# Mutations in a minibinder against toluene-4-monooxygenase system protein B

The target was bacterial toluene-4-monooxygenase system protein B.

Target sequence: MALFPLSSNFEGDFVLQLVAVDTENTMDEVATAAAHHSVGRRVKARPGHILRVRRQGSKECLPRTMKVADSGLKPTECVEVIWEPAQQ

Starting binder: SEPLRVLREIAKEKGLPVAKSEKDYFYQINRYLNRKHRPELFKKAPLSKKDKKFIEDLQDKEDLFYRELSPKQKKILKRIAKAQGINQDFQ

Predicted starting complex, target first:
């Protein structure tokens, strides 16, 4: 396990946020860490939505349970954190 | 420490000065990344000089991570976001 900083391009935010995550964190945990810096500050929470992580410029979200260590992401890489409607 | 060593190596790779703490490294690296990648956030239309300076000043503030925006700042950002096609929904 090791410090793994990522640059969060959070949907609806106007700044990138360097977020301290760990190689053992899942994408869900990455999204939660990113939300701490954006939601309730510059971005309003969206009821009925969950957060997903994808590589900057990708349309495909990374699996929610994938660990940072298994993702191919590099330290300081920019990821998009986006709202996805919760499925029924 | 290992976190400090990780951040020091990242800062060295990016040509940033030596810092005394993890917090200072995070601030420097975050600021660098914002300045390098800011155009990706505002692609649809050029920001006016005034609007660009407003965004730069906000991005450079040390406490931006935890700062709540004023109503005036929110109004300005909503206008910029609309011009850029950003779906902005401030708290």
């Amino acid at each position: 396990m090791a410090l793994f900083p990522l640059s969060s391009n959070f949907e609806g935010d106007f700044v990138l946020q360097l977020v301290a995550v760990d190689t053992e964190n899942t994408m869900d945990e990455v999204a939660t860490a990113a939300a701490h810096h954006s939601v309730g500050r510059r971005v309003k929470a969206r009821p009925g939505h969950i957060l997903r992580v994808r590589r900057q410029g990708s349309k495909e979200c990374l699996p929610r349970t994938m660990k940072v260590a298994d993702s191919g992401l590099k330290p300081t890489e920019c990821v998009e954190v986006i709202w996805e409607p919760a499925q029924q | 420490s290992e976190p400090l060593r990780v951040l020091r190596e990242i800062a060295k790779e990016k040509g940033l000065p030596v810092a005394k703490s993890e917090k200072d490294y995070f601030y420097q690296i975050n600021r660098y990344l914002n300045r390098k990648h800011r155009p990706e956030l505002f692609k649809k239309a050029p920001l006016s000089k005034k609007d660009k300076k407003f965004i730069e000043d906000l991005q450079d503030k040390e406490d931006l991570f935890y700062r709540e925006l004023s109503p005036k700042q929110k109004k300005i950002l909503k206008r910029i976001a609309k011009a850029q096609g950003i779906n902005q929904d401030f708290q």

All structures and changes in binding were computed, not measured.

## 1. Positions 26 and 59

With F to D at position 26 and Q to F at position 59, the binder was predicted to perform worse than the starting design, which remained the incumbent. In helix 2, F26 had covered target L18, V19 and A20, whereas aspartate only grazed L18. In helix 3, F59 touched target F14 and V15 but lacked glutamine's hydrogen bond to the F14 backbone. Either loss could have contributed.

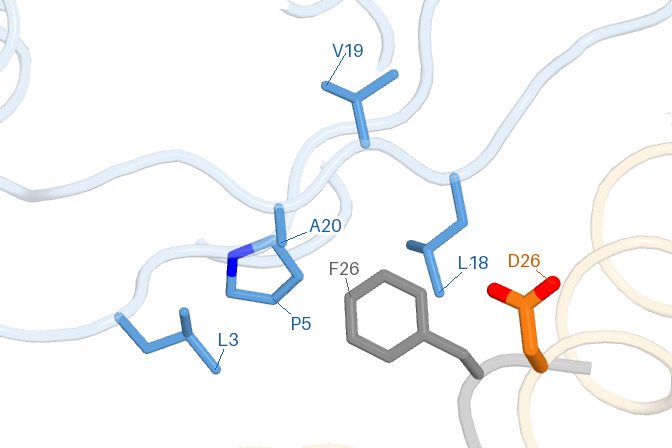
F to D at position 26 near target L18, V19 and A20, with the old side chain gray, the new one orange and target residues blue. Dashes in these pictures mark polar contacts in a single prediction; the discussion ignores those that don't recur across predictions.

## 2. Position 26

The mutation F to L at position 26 underperformed the incumbent in the prediction. Leucine reached target L18 but not V19 or A20, suggesting that this nonpolar strand surface suited a broad ring better than a smaller hydrophobic group.

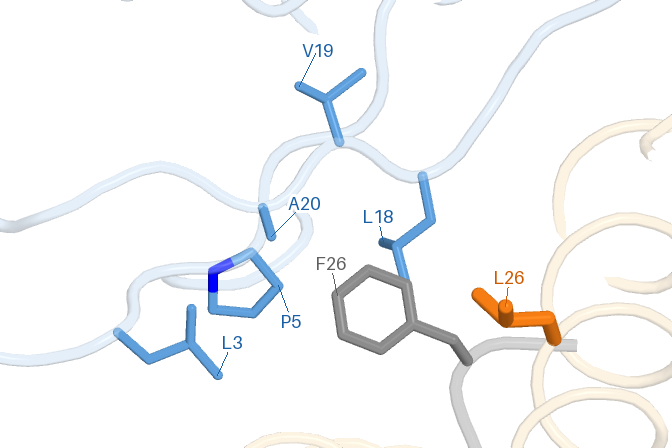
F to L at position 26, with target L18, V19 and A20.

## 3. Position 40

Built from the incumbent, the variant with E to Q at position 40 was predicted to bind neither more strongly nor more weakly, and was not kept. Glutamate in helix 2 had only brushed target Q56, and glutamine made no lasting contact, so the charge appeared unimportant.

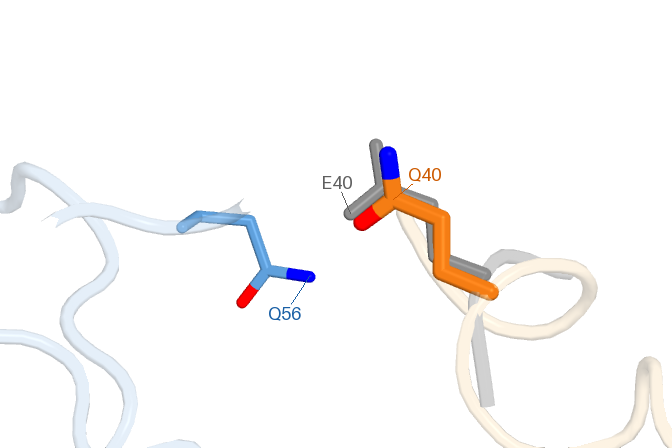
E to Q at position 40, with target Q56.

## 4. Position 34

With N to K at position 34, the binder performed far better in the prediction and became the incumbent. Lysine in helix 2 stayed against target L16 but lost asparagine's hydrogen bond to that backbone. Elsewhere, target R41 gained a salt bridge with binder D63 and a backbone hydrogen bond with binder Y66. These loop contacts may have helped, but the local change did not explain the gain.

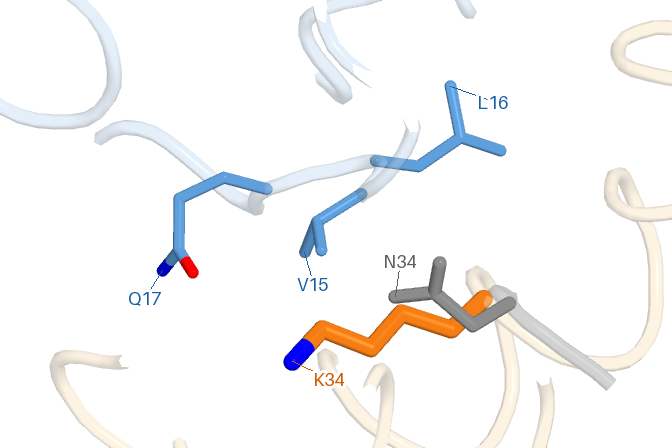
N to K at position 34, with target V15, L16 and Q17.

## 5. Positions 64 and 90

The pair L to E at position 64 and F to R at position 90 fell far below the incumbent in predicted binding. Both original loop residues had rested on target F14, and the variant could not be placed reliably. Charged groups probably suited that ring poorly, although neither mutation was tested alone.

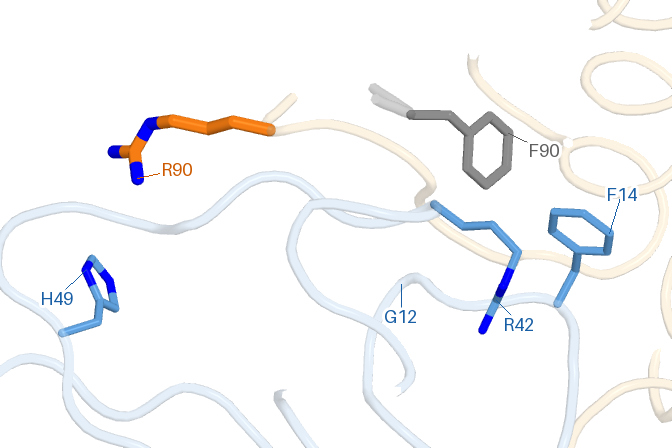
F to R at position 90, overlaid on the earlier design's pose, with target G12, F14 and R42.

## 6. Position 30

Introducing N to Y at position 30 gave a far weaker predicted binder than the incumbent. N30 in helix 2 had lain against target L18 and hydrogen-bonded to its backbone. No dependable pose emerged for the variant, but a bulky ring plausibly could not replace a small amide so close to the target strand.

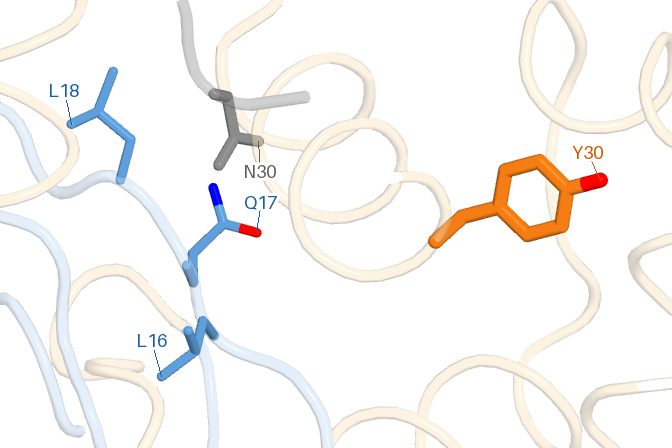
N to Y at position 30, overlaid on the earlier design's pose, with target L16, Q17 and L18.

## 7. Position 34

The form with K to L at position 34 was predicted to perform far worse than the incumbent. Lysine had contacted target L16, while the variant's placement was uncertain. Lysine and asparagine both end in polar groups, so this site may have disfavored a wholly nonpolar side chain.

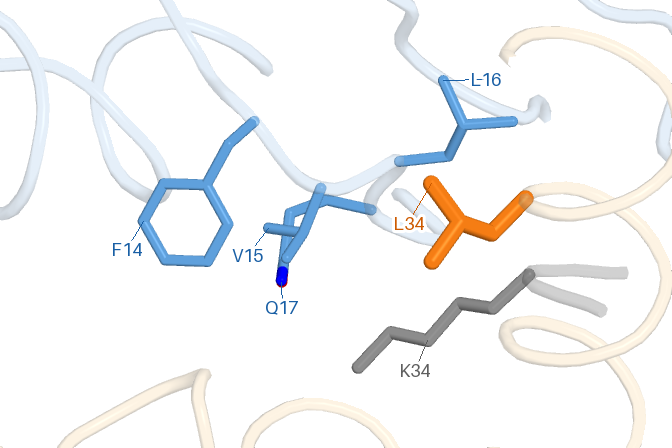
K to L at position 34, with target F14 through Q17.

## 8. Position 40

The mutation E to Y at position 40 outperformed the incumbent in the prediction and was carried forward. Where glutamate had scarcely reached target Q56, tyrosine lay against both Q56 and C78. Binder H37 also gained a hydrogen bond to target S7 while leaving target L16. The ring probably helped by covering surface that neither glutamate nor glutamine had engaged.

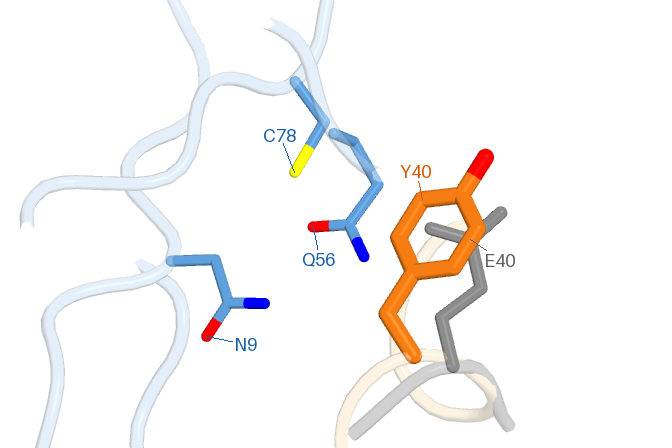
E to Y at position 40, with target N9, Q56 and C78.

## 9. Positions 14 and 34

A variant built with K to Y at position 14 and K to N at position 34 was the stronger predicted binder and became the incumbent. Y14 in helix 1 kept contact with target T76 and added a hydrogen bond to it. The restored N34 again bonded to the target L16 backbone, as did binder N30. Either mutation could have contributed; given lysine's earlier advantage, the reversion was not necessarily helpful in itself.

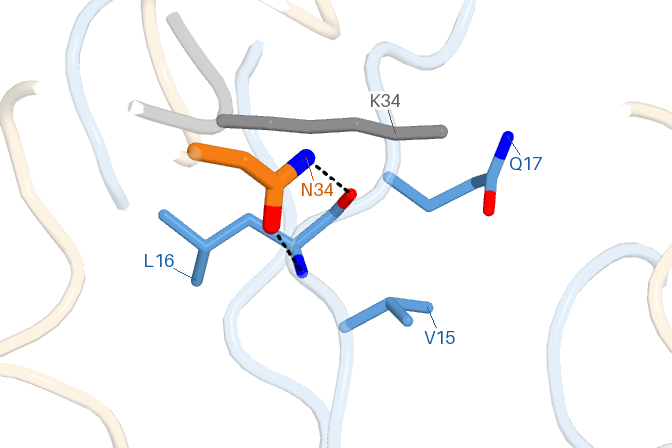
K to N at position 34, with target V15, L16 and Q17.

## 10. Position 41

With L to I at position 41, predicted performance was on a par with the incumbent, which was retained. Both isomers contacted target F14, V15 and L16 from helix 2, suggesting that this hydrophobic patch tolerated a change in branching.

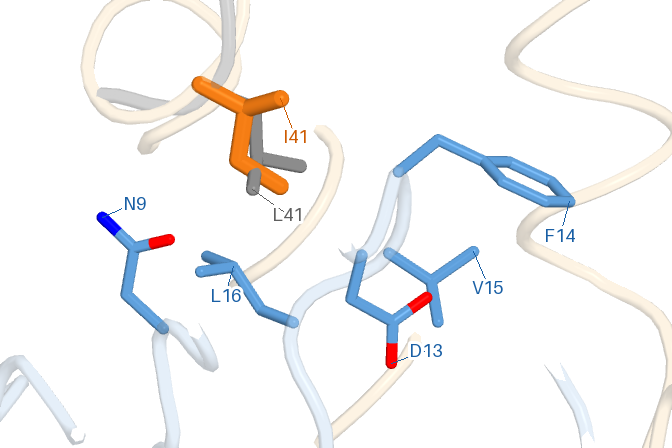
L to I at position 41, with target F14, V15 and L16.

## 11. Position 66

The mutation Y to W at position 66 matched the incumbent in the prediction and was not adopted. Tryptophan lost tyrosine's contact with target R42 but preserved the main-chain hydrogen bond with target R41. This loop position may therefore have contributed chiefly through its backbone.

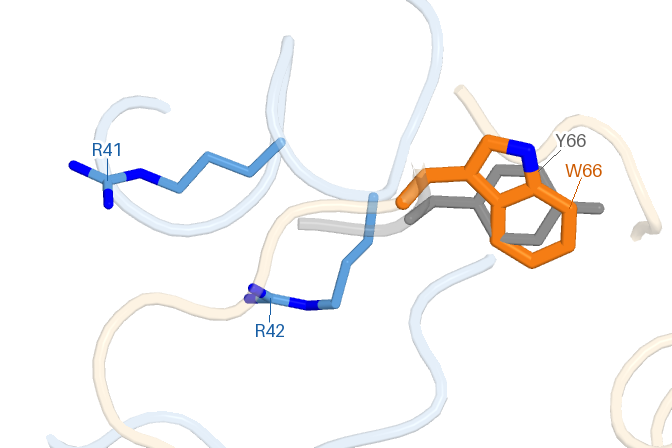
Y to W at position 66, with target R41 and R42.

## 12. Positions 26 and 33

Built with F to R at position 26 and L to R at position 33, this variant was predicted to bind far more weakly than the incumbent. R26 gave up phenylalanine's packing on target P5, L18 and A20, merely skimming L18. R33 replaced marginal contacts with hydrogen bonds to target S7 and the T76 backbone. These bonds apparently could not offset the lost hydrophobic cover, though R33 may have carried its own cost.

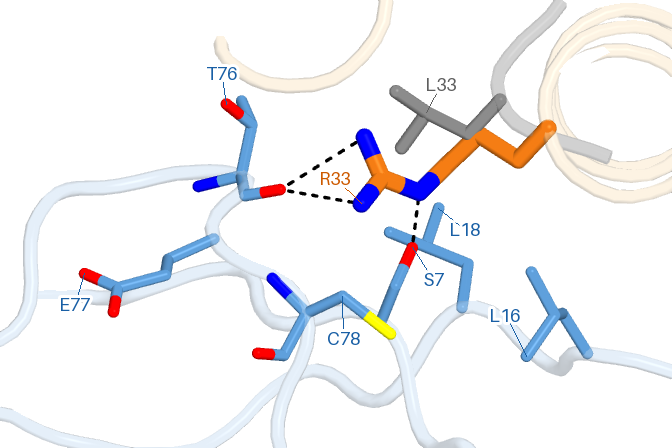
L to R at position 33, with target S7, L16, L18 and T76.

## 13. Position 30

The form with N to H at position 30 performed far worse than the incumbent in the prediction. Histidine still touched target Q17 and L18 but lost asparagine's hydrogen bonds to the target L16 and L18 backbone. Polarity alone seemed insufficient: the amide probably offered a donor and acceptor geometry that the ring could not reproduce.

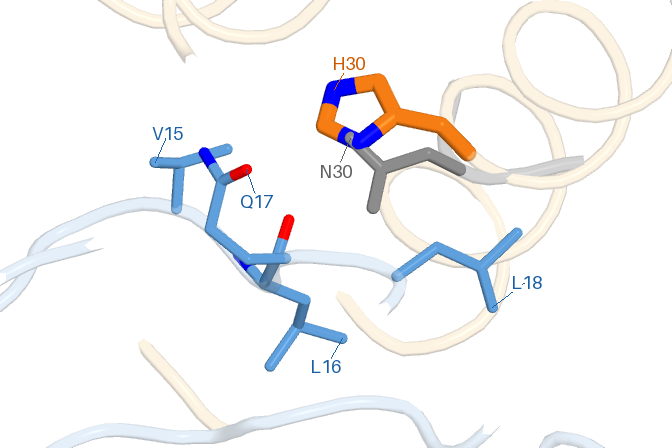
N to H at position 30, with target L16, Q17 and L18.

## 14. Positions 6 and 26

Together, V to M at position 6 and F to M at position 26 fell far short of the incumbent in computed binding. M6 settled against target L3 and P5, where valine had hardly reached L3. M26 retained target L18 but lost P5 and A20, and the binder shifted. The result fitted a preference for phenylalanine at position 26 without isolating it.

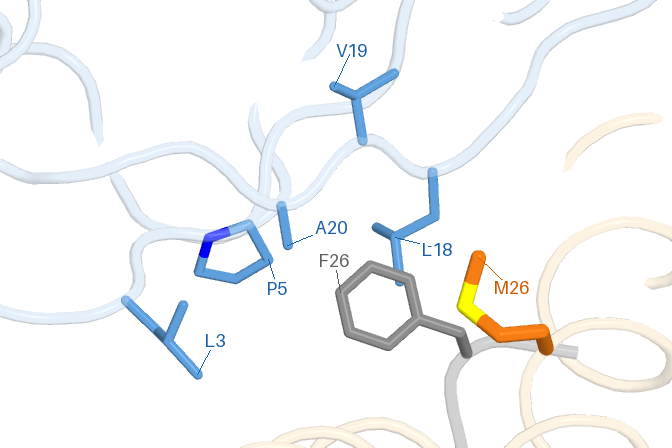
F to M at position 26, with target P5, L18 and A20.

## 15. Position 59

Introducing Q to M at position 59 into the incumbent produced a far weaker predicted binder. Methionine preserved contact with target V15 but lost the hydrogen bond to the target F14 backbone, and binder L58 and L64 came away from F14. Because the side chains are similar in size, the result suggested that glutamine's amide helped hold this region in place.

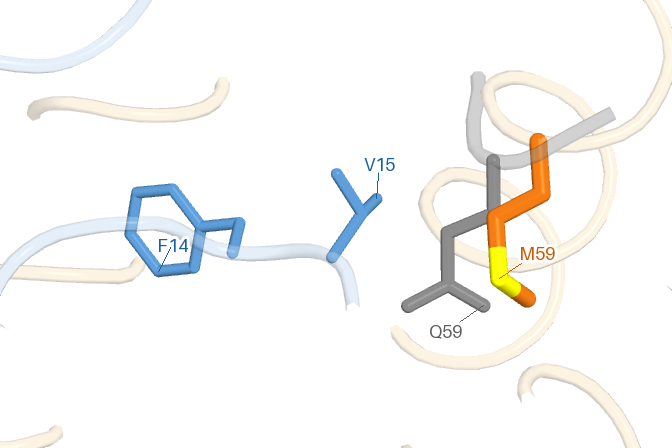
Q to M at position 59, with target F14 and V15.

## 16. Positions 10 and 30

With I to V at position 10 and N to H at position 30, the binder was predicted to perform far worse than the incumbent. The shorter V10 kept target T76 but lost P5. H30 bonded to the target L16 backbone but lost the bond to L18 and the packing on Q17 and L18. Histidine alone had already caused a large predicted drop, leaving valine's effect unresolved.

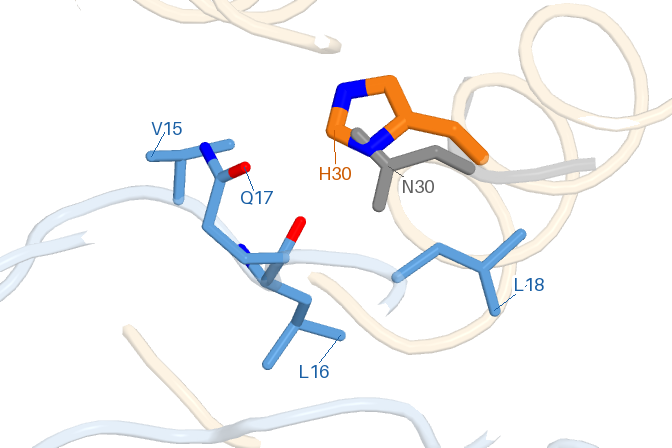
N to H at position 30, with target V15 through L18.

## 17. Positions 10 and 59

The combination of I to Y at position 10 and Q to Y at position 59 stood far below the incumbent in the prediction. Y10 exchanged target P5 for P75 while keeping T76. Y59 stayed on target V15 without bonding to the F14 backbone. That loss echoed methionine at position 59, although either tyrosine could have been harmful.

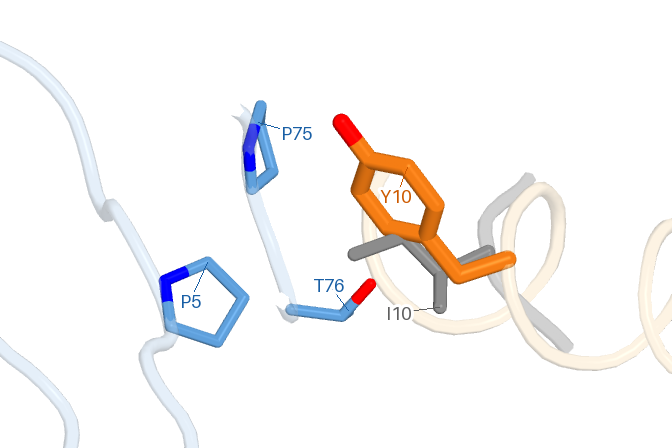
I to Y at position 10, with target P5, P75 and T76.

## 18. Position 65

Derived from the incumbent, the variant with F to Y at position 65 was the weaker predicted binder. Phenylalanine in this loop had rested against target R41, which tyrosine only grazed. The added hydroxyl may have been hard to accommodate without displacing the ring.

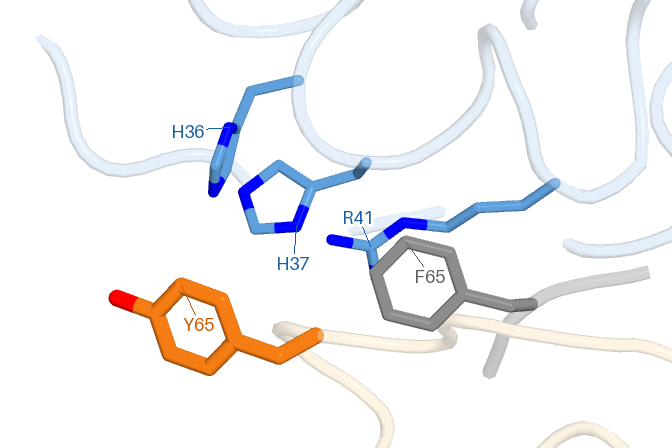
F to Y at position 65, with the old binder overlaid on the new pose beside target H36, H37 and R41.

## 19. Positions 14 and 41

The form with Y to R at position 14 and L to V at position 41 was predicted to perform about as well as the incumbent and was not kept. R14 maintained a hydrogen bond to target T76 without tyrosine's packing, and V41 contacted target F14 and L16 but not V15. Both sites appeared tolerant, although opposing effects could have canceled.

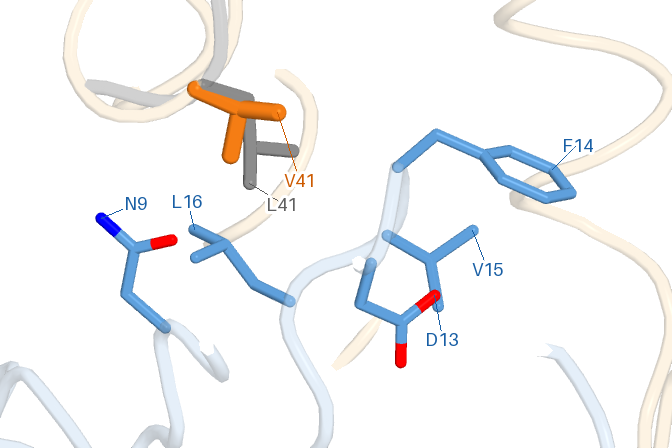
L to V at position 41, with target F14, V15 and L16.

## Final design and target preferences

The best design was variant 9, predicted to bind far better than the start. It carried K to Y at position 14 and E to Y at position 40, with position 34 returned to asparagine.

Final binder: SEPLRVLREIAKEYGLPVAKSEKDYFYQINRYLNRKHRPYLFKKAPLSKKDKKFIEDLQDKEDLFYRELSPKQKKILKRIAKAQGINQDFQ

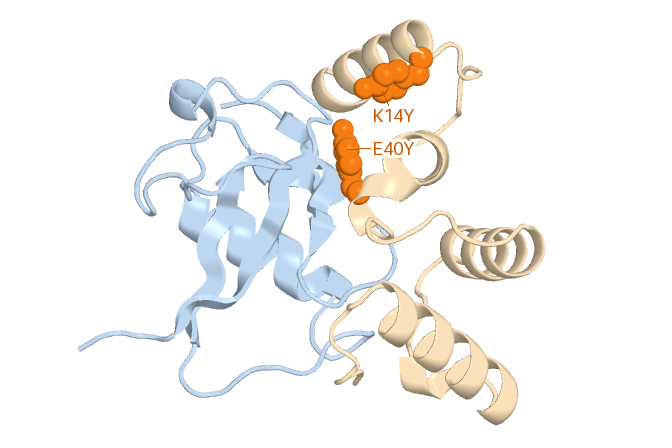
The final complex, with the target pale blue, the binder pale orange and side chains that differ from the start shown as orange spheres.

The predictions favored a binder that hydrogen-bonded to the target backbone from F14 to L18 and covered the neighboring nonpolar side chains. The amides of binder N30 and Q59 appeared central to that bonding, and F26 was preferred over every replacement tried on the surface around target L18 and A20. Tyrosine at binder position 40 extended the interface over target Q56 and C78. Position 34 accepted asparagine or lysine, with lysine far ahead in the only direct comparison.

In the final model, binder L41, L58, L64, L77 and F90 surrounded target F14, while binder D63, F65 and the Y66 backbone engaged target R41. There was latitude for other aliphatic residues at binder position 41, tryptophan at 66 and possibly another hydrogen-bonding partner for target T76 at 14.

The predictions argued against replacing the amides at binder positions 30 and 59, removing the ring at 26, placing leucine at 34, adding a hydroxyl at 65, or charging 64 and 90 together. No new contacts elsewhere rescued the predicted binding of a variant that had lost F26, N30 or Q59.